# Substitutions in a nanobody designed against TrpI

The starting design is a nanobody modelled against TrpI, a helix-turn-helix transcriptional regulator from Alphaproteobacteria. Its three binding loops, CDR1 to CDR3, lie across a target helix and a stretch near the target's N-terminus. All structures and changes in binding here are predicted, not measured.

Target sequence: MAVAPPRPKGPPLNALRAFEAAARLGSFSLAALELNVSPGAVAQHVKAIELWAGASLFERHAQGVRLNQIGERVLPDFEAAFDLLADASRKLRLAAAPSEIRIAALPSVAQLWLSPRLPKIRRVIP

Starting nanobody: QVQLQESGGGLVQAGGSLRLSCAASGSIDDDDLMGWYRQAPGKQREFVAISIVGRTDYAGSVKGRFTISRDNAKNTVYLQMNSLEPEDTAVYYCNVEMFFGGYWGQGTQVTVSA

In silico complex, binder last:
């Protein structure tokens, strides 16, 4: 029997997503487009993470927003975390796919040469 | 799934006070963002007040008149609204953002008559 620990205490995940996208793209509007939400929703989430942290993470510039020193220090960790989450999600989708679709995900050269031998090669992208 | 129930809205004369409550069906803690938003007819929903980790922030138009507070033991957030003006007339919504998801209440009407 496995008893899962409580979920980690932390700021809202949507606030972290909004912070990462706005920081990487330098624009609340571009982040909103990427996340399929309104720019107001991005601004709200950024305000939430700044309030949670007790510090501003952005400063105003002529063409949008720019990270301040605190934001610049932490952004790489959030970029890496969301990249890992995206990678894990892709791996899950591929692992759950039928065998025929898993072949289609192989590089095209490998597909051409390995299709008749697929039962020995069930590898999807690691 | 967290369900939110707002209460405390109603009709009040200008200069009056109301206290809104938002009861959550699930546990809340300091890392959860609790907030109040409002939407007047024909306008977009706008930020009113938020609270997280013992810190608060307010829209400029309500600062000094409205106070957000929370009681985590009761899973409830409050909005004390004083010195109400007709421009405060709106449907007020409670919002909770937790690590795993965000939730909205159904809204409660506040109407401030001249």
């Amino acid at each position: 029997m496995a008893v899962a620990p409580p979920r980690p205490k932390g700021p809202p995940l949507n606030a972290l997503r909004a912070f990462e996208a706005a920081a990487r793209l330098g624009s609340f509007s571009l982040a909103a487009l990427e996340l399929n939400v309104s720019p107001g929703a991005v601004a709200q989430h950024v305000k939430a993470i700044e309030l949670w942290a007790g510090a501003s993470l952005f400063e105003r510039h002529a063409q949008g927003v720019r990270l301040n020193q605190i934001g610049e220090r932490v952004l790489p960790d959030f970029e890496a975390a969301f990249d890992l989450l995206a990678d894990a999600s892709r791996k899950l989708r591929l692992a759950a796919a039928p065998s025929e679709i898993r072949i289609a995900a192989l590089p095209s050269v490998a597909q051409l040469w390995l299709s008749p031998r697929l039962p020995k090669i069930r590898r999807v992208i690691p | 799934q967290v369900q939110l129930q707002e209460s405390g809205g109603g009709l009040v004369q200008a200069g009056g006070s109301l206290r809104l409550s938002c009861a959550a069906s699930g546990s809340i803690d300091d890392d959860d963002l609790m907030g109040w938003y409002r939407q007047a007819p024909g306008k977009q929903r706008e930020f009113v007040a938020i609270s997280i980790v013992g810190r608060t922030d307010y829209a400029g138009s309500v600062k000094g008149r409205f106070t957000i507070s929370r009681d985590n033991a009761k899973n409830t957030v409050y909005l004390q609204m004083n010195s109400l003006e007709p421009e405060d007339t709106a449907v007020y919504y409670c919002n909770v953002e937790m690590f795993f998801g965000g939730y909205w209440g159904q809204g409660t009407q506040v109407t401030v008559s001249a």

Numbering is sequential along each chain, not by an antibody scheme.

In CDR2, I50, I52 and V53 cover the target's K47, L51 and W52. Binder R55 hydrogen-bonds to the backbone of L51 and W52, and binder D57 forms a salt bridge with K47. In CDR1, D29 pairs with the target's K9, D31 hydrogen-bonds to its W52, and L33 rests on its A48. Framework Y37 meets target Q44. In CDR3, E97 lies against target P12, while F99 contacts target L13 and forms a backbone-to-backbone hydrogen bond with it.

## L33→P and F100→H

What happens with L33→P in CDR1 and F100→H in CDR3?

Predicted binding is much weaker, so the starting design remains the current lead. L33 rests on target A48, whereas F100 has no stable partner, and the mutant cannot be placed reliably. Proline may both remove packing and distort CDR1, though neither substitution is isolated.

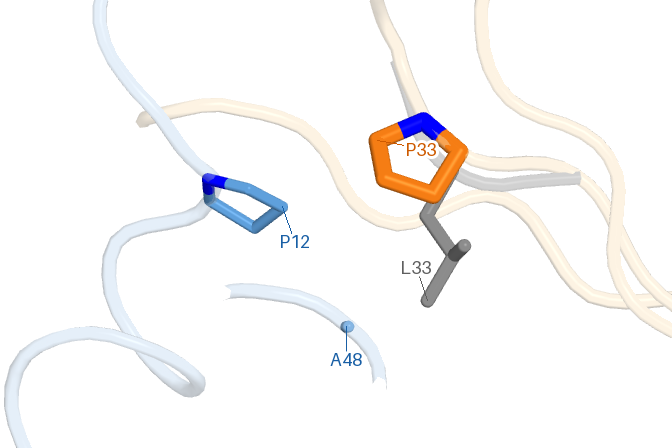
L33→P near target P12 and A48, with the old side chain gray, the new one orange and target residues blue. Throughout, dashed lines are the polar contacts of just the one model drawn; the text goes by what most predictions agree on, which may be fewer bonds.

## I50→L and I52→Q

How does CDR2 respond to I50→L with I52→Q?

This mutant is predicted to bind far worse and is dropped. In the current lead, I50 contacts target K47 and L51, and I52 contacts target L51 and W52. No dependable arrangement emerges for the mutant. Polar glutamine probably suits that greasy patch poorly, and leucine's different branching may also matter.

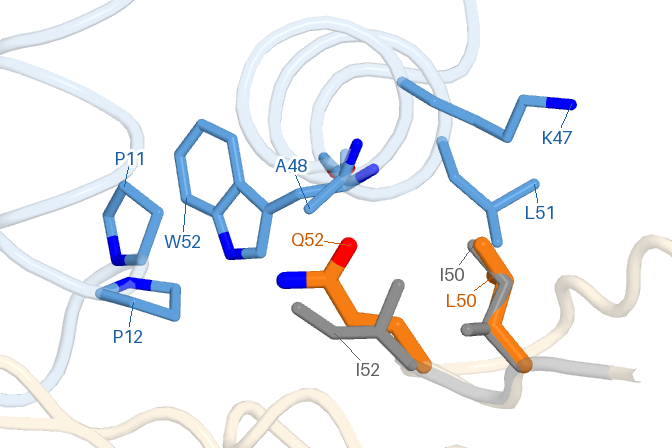
I52→Q and I50→L, overlaid on the earlier pose, near target K47, A48, L51 and W52.

## G102→P

What does G102→P do in CDR3?

The modelled interaction gets stronger, and this mutant becomes the current lead. Glycine has no lasting target contact, and proline only grazes target N14, but binder E97 gains a hydrogen bond to target H45. Proline's restricted backbone may hold the loop in a helpful shape.

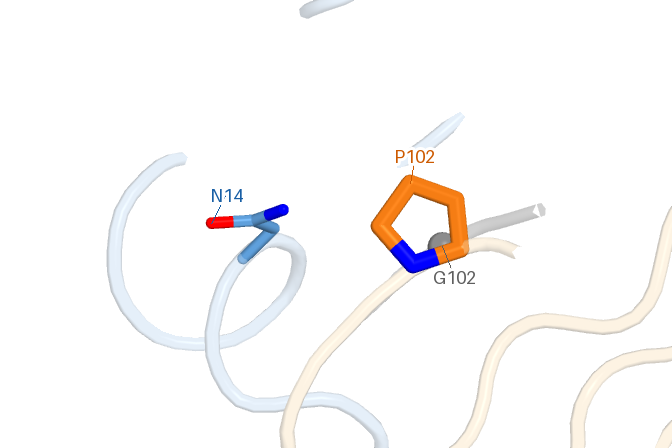
G102→P beside target N14.

## V53→A and M98→Q

What follows from V53→A in CDR2 and M98→Q in CDR3?

The pair is predicted to stabilize the complex, and both are kept. Alanine sits against target W52 as valine does, and glutamine, like methionine, only brushes target P12 and L13. These unchanged contacts do not explain the gain.

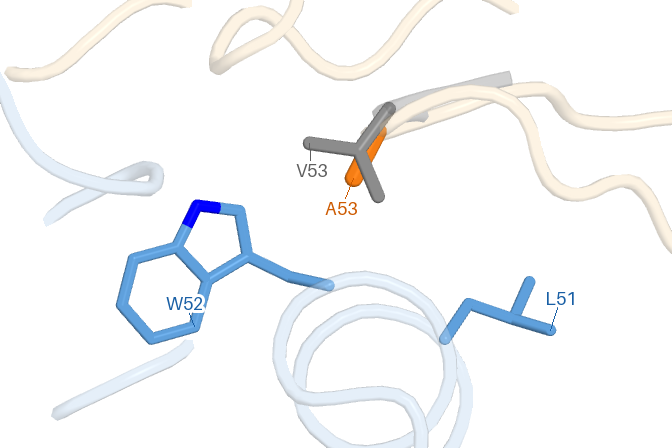
V53→A beside target L51 and W52.

## I50→N

How does I50→N fare in CDR2?

Predicted binding is far weaker, and isoleucine stays. I50 lies against target L51, while the asparagine mutant has no trustworthy placement. A small polar amide is probably a poor partner for leucine's hydrocarbon side chain.

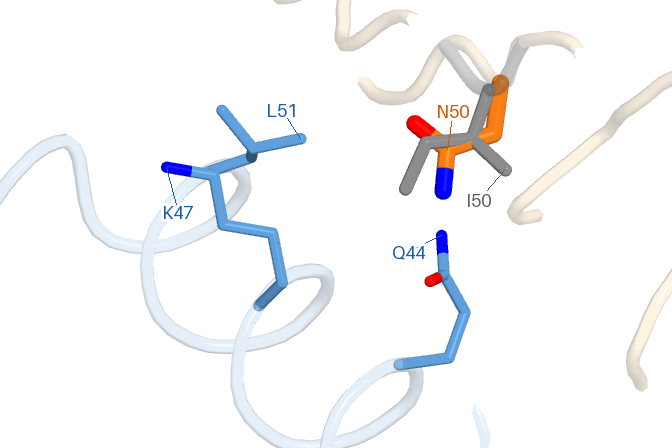
I50→N, overlaid on the earlier pose, near target Q44, K47 and L51.

## A53→I

What is the effect of A53→I in CDR2?

The mutant is predicted to bind worse, so alanine is retained. Both side chains contact target W52. Isoleucine brings no new partner, and its branched bulk may fit less comfortably beside the ring.

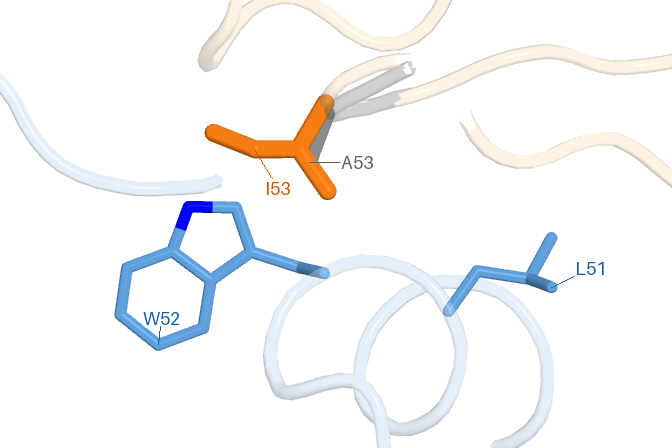
A53→I beside target L51 and W52.

## T56→S and F99→W

What comes of T56→S in CDR2 with F99→W in CDR3?

Predicted binding is stronger, and both join the current lead. Tryptophan keeps the packing and backbone hydrogen bond with target L13 and also reaches target L16. Serine, like threonine, skims target L51. The larger ring may help, but the gain belongs to the pair.

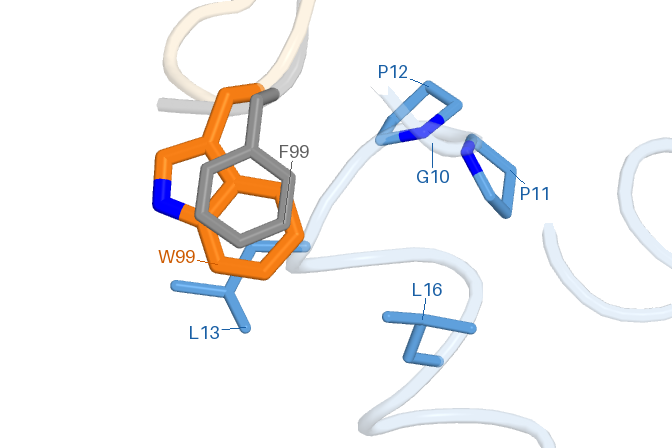
F99→W near target P12, L13 and L16.

## M34→A and F100→L

How do M34→A in CDR1 and F100→L in CDR3 affect the design?

Predicted binding is about the same, and neither is adopted. Neither position holds a steady target contact before or after, which may be why smaller side chains are tolerated.

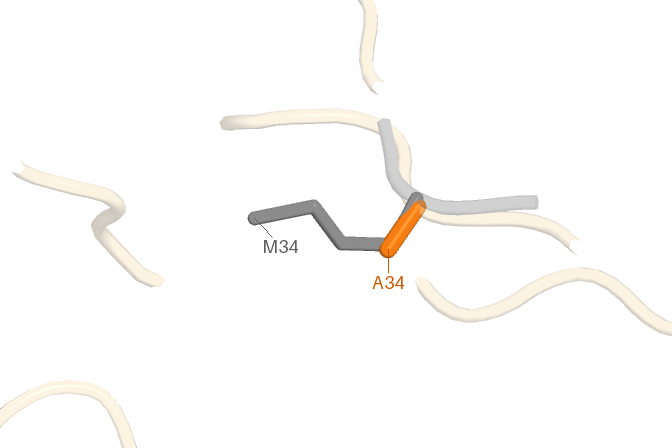
M34→A, with no target residue close enough to draw.

## D32→E and W99→Y

What about D32→E in CDR1 together with W99→Y in CDR3?

The modelled interaction gets much weaker, and the current lead stands. Neither acid at position 32 has a regular target partner. Tyrosine preserves the packing and backbone bond with target L13 but loses L16. That loss, or a hydroxyl near hydrophobic residues, could contribute, as could an indirect effect of glutamate.

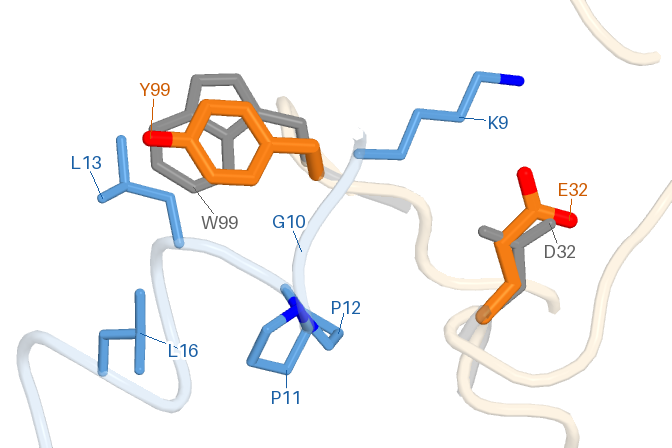
W99→Y and D32→E near target K9, P12, L13 and L16.

## R55→G and W99→L

Where do R55→G in CDR2 and W99→L in CDR3 take the design?

They are predicted to destabilize the complex severely and are discarded. In the current lead, R55 hydrogen-bonds to the backbone of target L51 and lies against target L51 and G54, while W99 spans target L13 and L16. The mutant's position is uncertain. Shrinking both side chains probably weakens separate anchors, and glycine may also loosen CDR2.

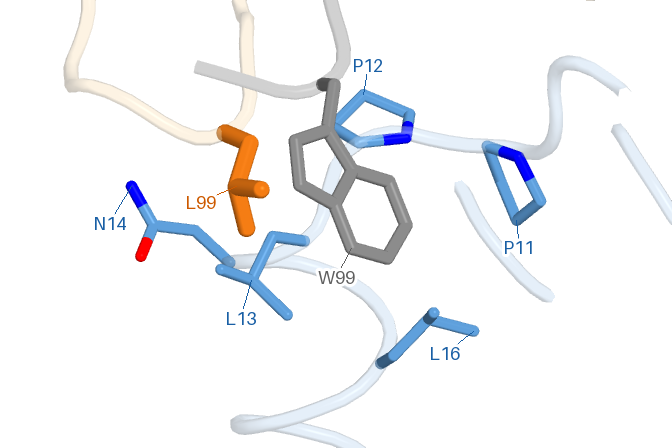
W99→L, overlaid on the earlier pose, near target P12, L13 and L16.

## R55→A and W99→L

And if W99→L comes with R55→A?

This mutant is predicted to bind worse than the current lead and is not kept. Alanine still touches target L51 but loses the hydrogen bond and the contact with target G54. Leucine retains the interactions with target L13 but misses L16, while binder D32 gains a salt bridge to target K9. The penalty is milder than with glycine, perhaps because alanine preserves some packing and backbone restraint.

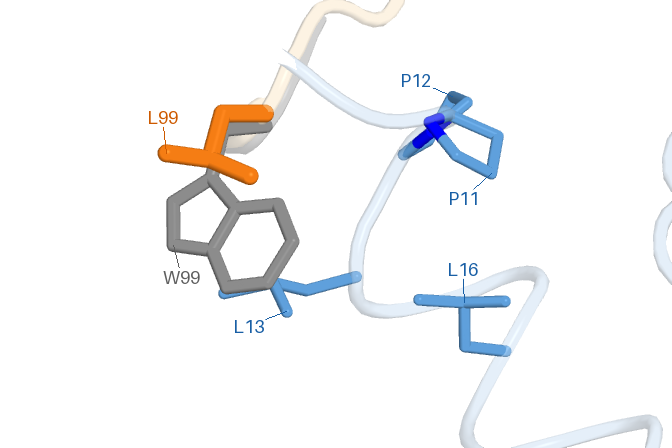
W99→L near target P11, P12, L13 and L16.

## D29→L and A53→I

What results from D29→L in CDR1 plus A53→I in CDR2?

Predicted binding is much weaker, so neither is carried forward. Leucine lies against target K9 but cannot replace aspartate's salt bridge, and position 53 still contacts target W52. Isoleucine is already unfavorable alone in an earlier design, and the lost charge pair plausibly adds to the cost.

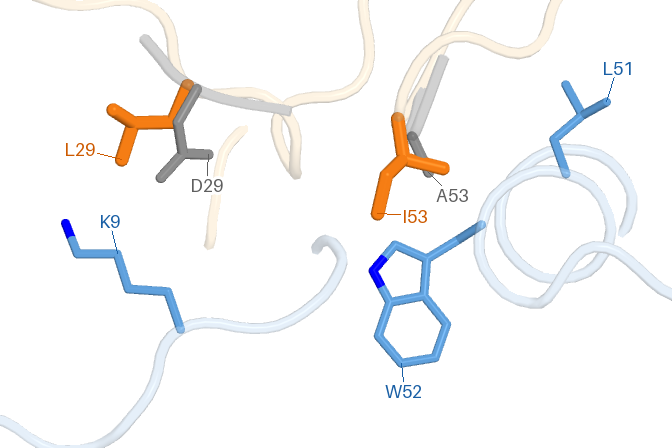
A53→I and D29→L near target K9, L51 and W52.

## S56→V and G101→E

How does the design take S56→V in CDR2 and G101→E in CDR3?

The modelled interaction gets far weaker, and both are set aside. Position 56 stays in marginal contact with target L51. The backbone hydrogen bond from G101 to target N14 disappears, while binder F100 settles against target L13. This suggests that CDR3 rearranges, although valine may share the blame.

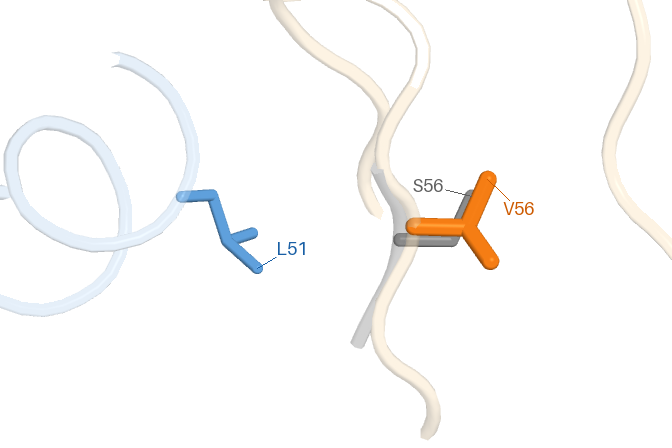
S56→V beside target L51.

## Q98→M

What happens when Q98→M restores the original CDR3 residue?

The mutant is predicted to bind worse, and glutamine stays. Either residue makes only glancing contact with target P12 and L13, so the contacts offer no explanation. The reversal does show that glutamine is favored on its own in this background.

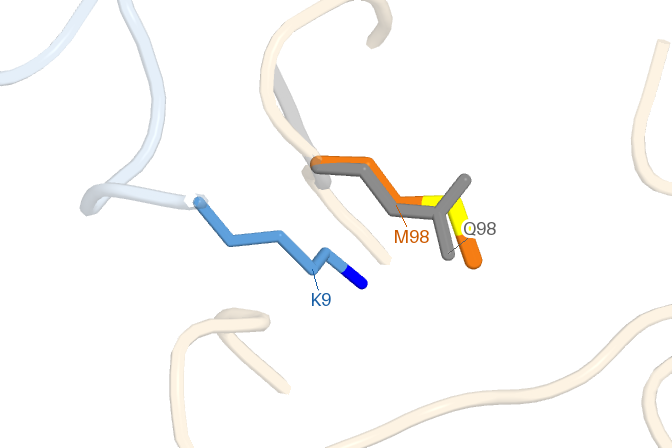
Q98→M with target K9.

## I52→Y and S56→F

What do I52→Y and S56→F do to CDR2?

Predicted binding is far weaker, leaving the current lead in place. I52 nestles among target A48, L51 and W52, and S56 just reaches L51. The mutant yields no convincing bound structure. One or both aromatic rings may be too bulky to sit against this helix.

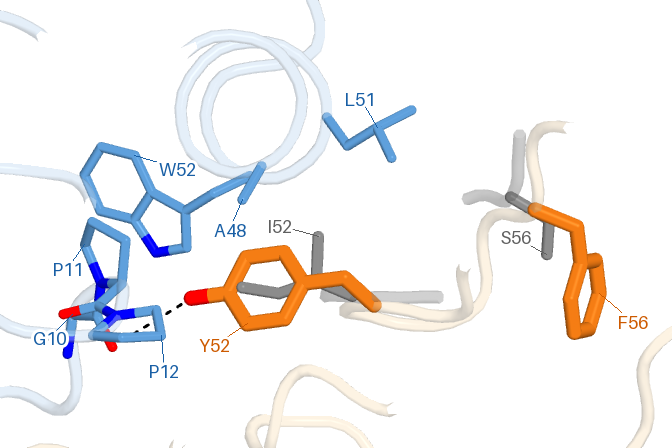
I52→Y and S56→F near target A48, L51 and W52.

## F100→L

How does F100→L in CDR3 perform alone?

The modelled interaction is essentially unchanged, and phenylalanine remains. Neither residue engages the target consistently, suggesting that the ring contributes little in this design.

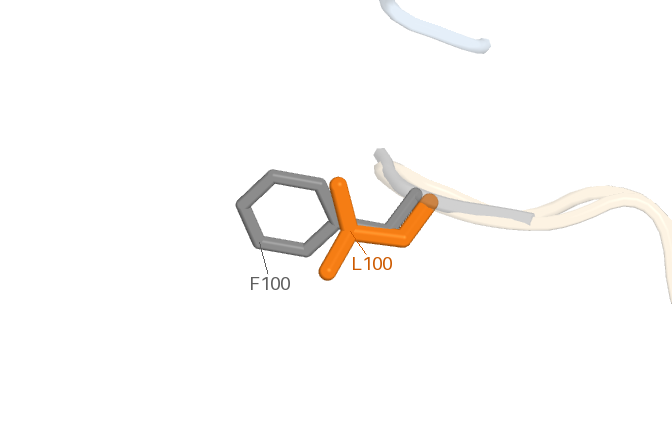
F100→L, with no target residue near enough to show.

## R55→K and E97→I

What is the outcome of R55→K in CDR2 with E97→I in CDR3?

The pair is predicted to destabilize the complex greatly and is rejected. In the current lead, R55 bonds to the backbone of target L51, while E97 contacts target P12 and H45 and hydrogen-bonds to target N14 and H45. The mutant cannot be positioned with confidence. Isoleucine's side chain cannot form those bonds, and lysine keeps arginine's charge without its geometry, so either could be responsible.

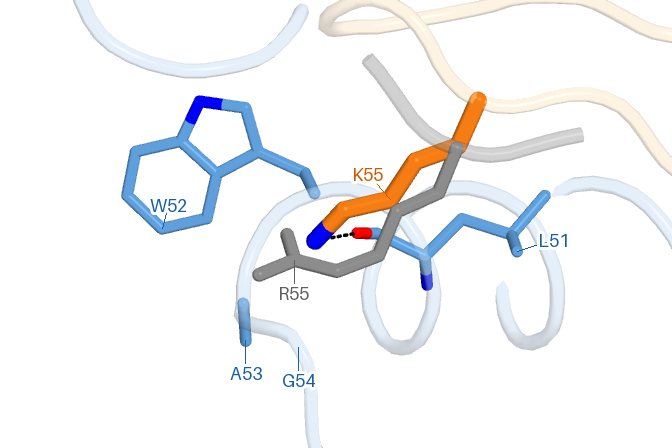
R55→K, overlaid on the earlier pose, near target L51, W52, A53 and G54.

## W99→F and P102→D

How does CDR3 respond to W99→F and P102→D?

This mutant is predicted to bind better and becomes the current lead. Phenylalanine gives up target L16, keeps the packing and backbone bond with L13, and adds target P8 and G10. Aspartate lacks proline's light touch on target N14, and binder E97 loses its hydrogen bond to N14. The new packing may outweigh these losses, but the two substitutions cannot be credited separately.

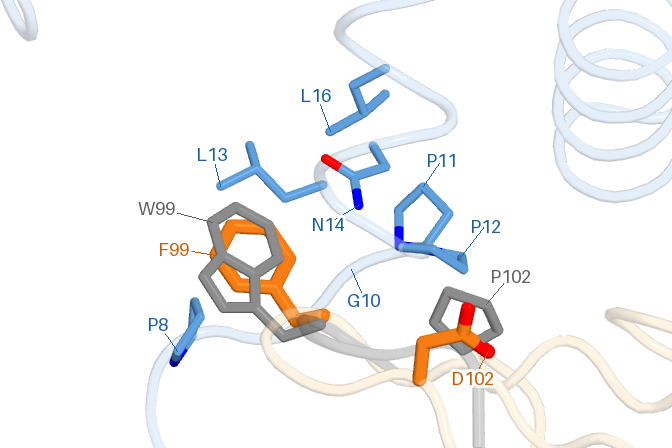
W99→F and P102→D near target P8, G10, L13, N14 and L16.

## The resulting design

The best design overall carries V53→A, T56→S, M98→Q and G102→D, with position 99 back at phenylalanine. It is predicted to bind far better than the start, and its interface is modelled with confidence.

Final nanobody: QVQLQESGGGLVQAGGSLRLSCAASGSIDDDDLMGWYRQAPGKQREFVAISIAGRSDYAGSVKGRFTISRDNAKNTVYLQMNSLEPEDTAVYYCNVEQFFGDYWGQGTQVTVSA

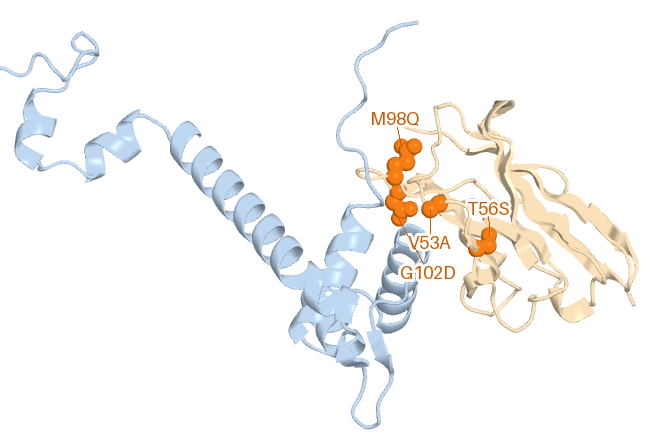
The whole final complex, with the target pale blue, the binder pale orange and side chains that differ from the start as orange spheres.

## What does this target want from a binder?

The predictions favor aliphatic side chains against the target's A48, L51 and W52, supplied by binder L33, I50, I52 and a small A53. Polar contacts surround this patch: binder R55 bonds to the backbone at the helix end, D31 to target W52, Y37 to target Q44, and E97 to target H45.

Along the target's N-terminal stretch, they favor phenylalanine or tryptophan at binder position 99, with its backbone bonded to target L13. No single substitution ranks these two rings. Glutamine is preferred to methionine at 98, proline and aspartate at 102 each appear in improved designs, and positions 34 and 100 tolerate alanine and leucine, respectively.

The clearest things to avoid, by these predictions, are asparagine at binder position 50 and isoleucine at 53. Paired substitutions also argue, less directly, against proline at 33, glutamine or tyrosine at 52, tyrosine or leucine at 99, and replacing D29, R55, E97 or G101.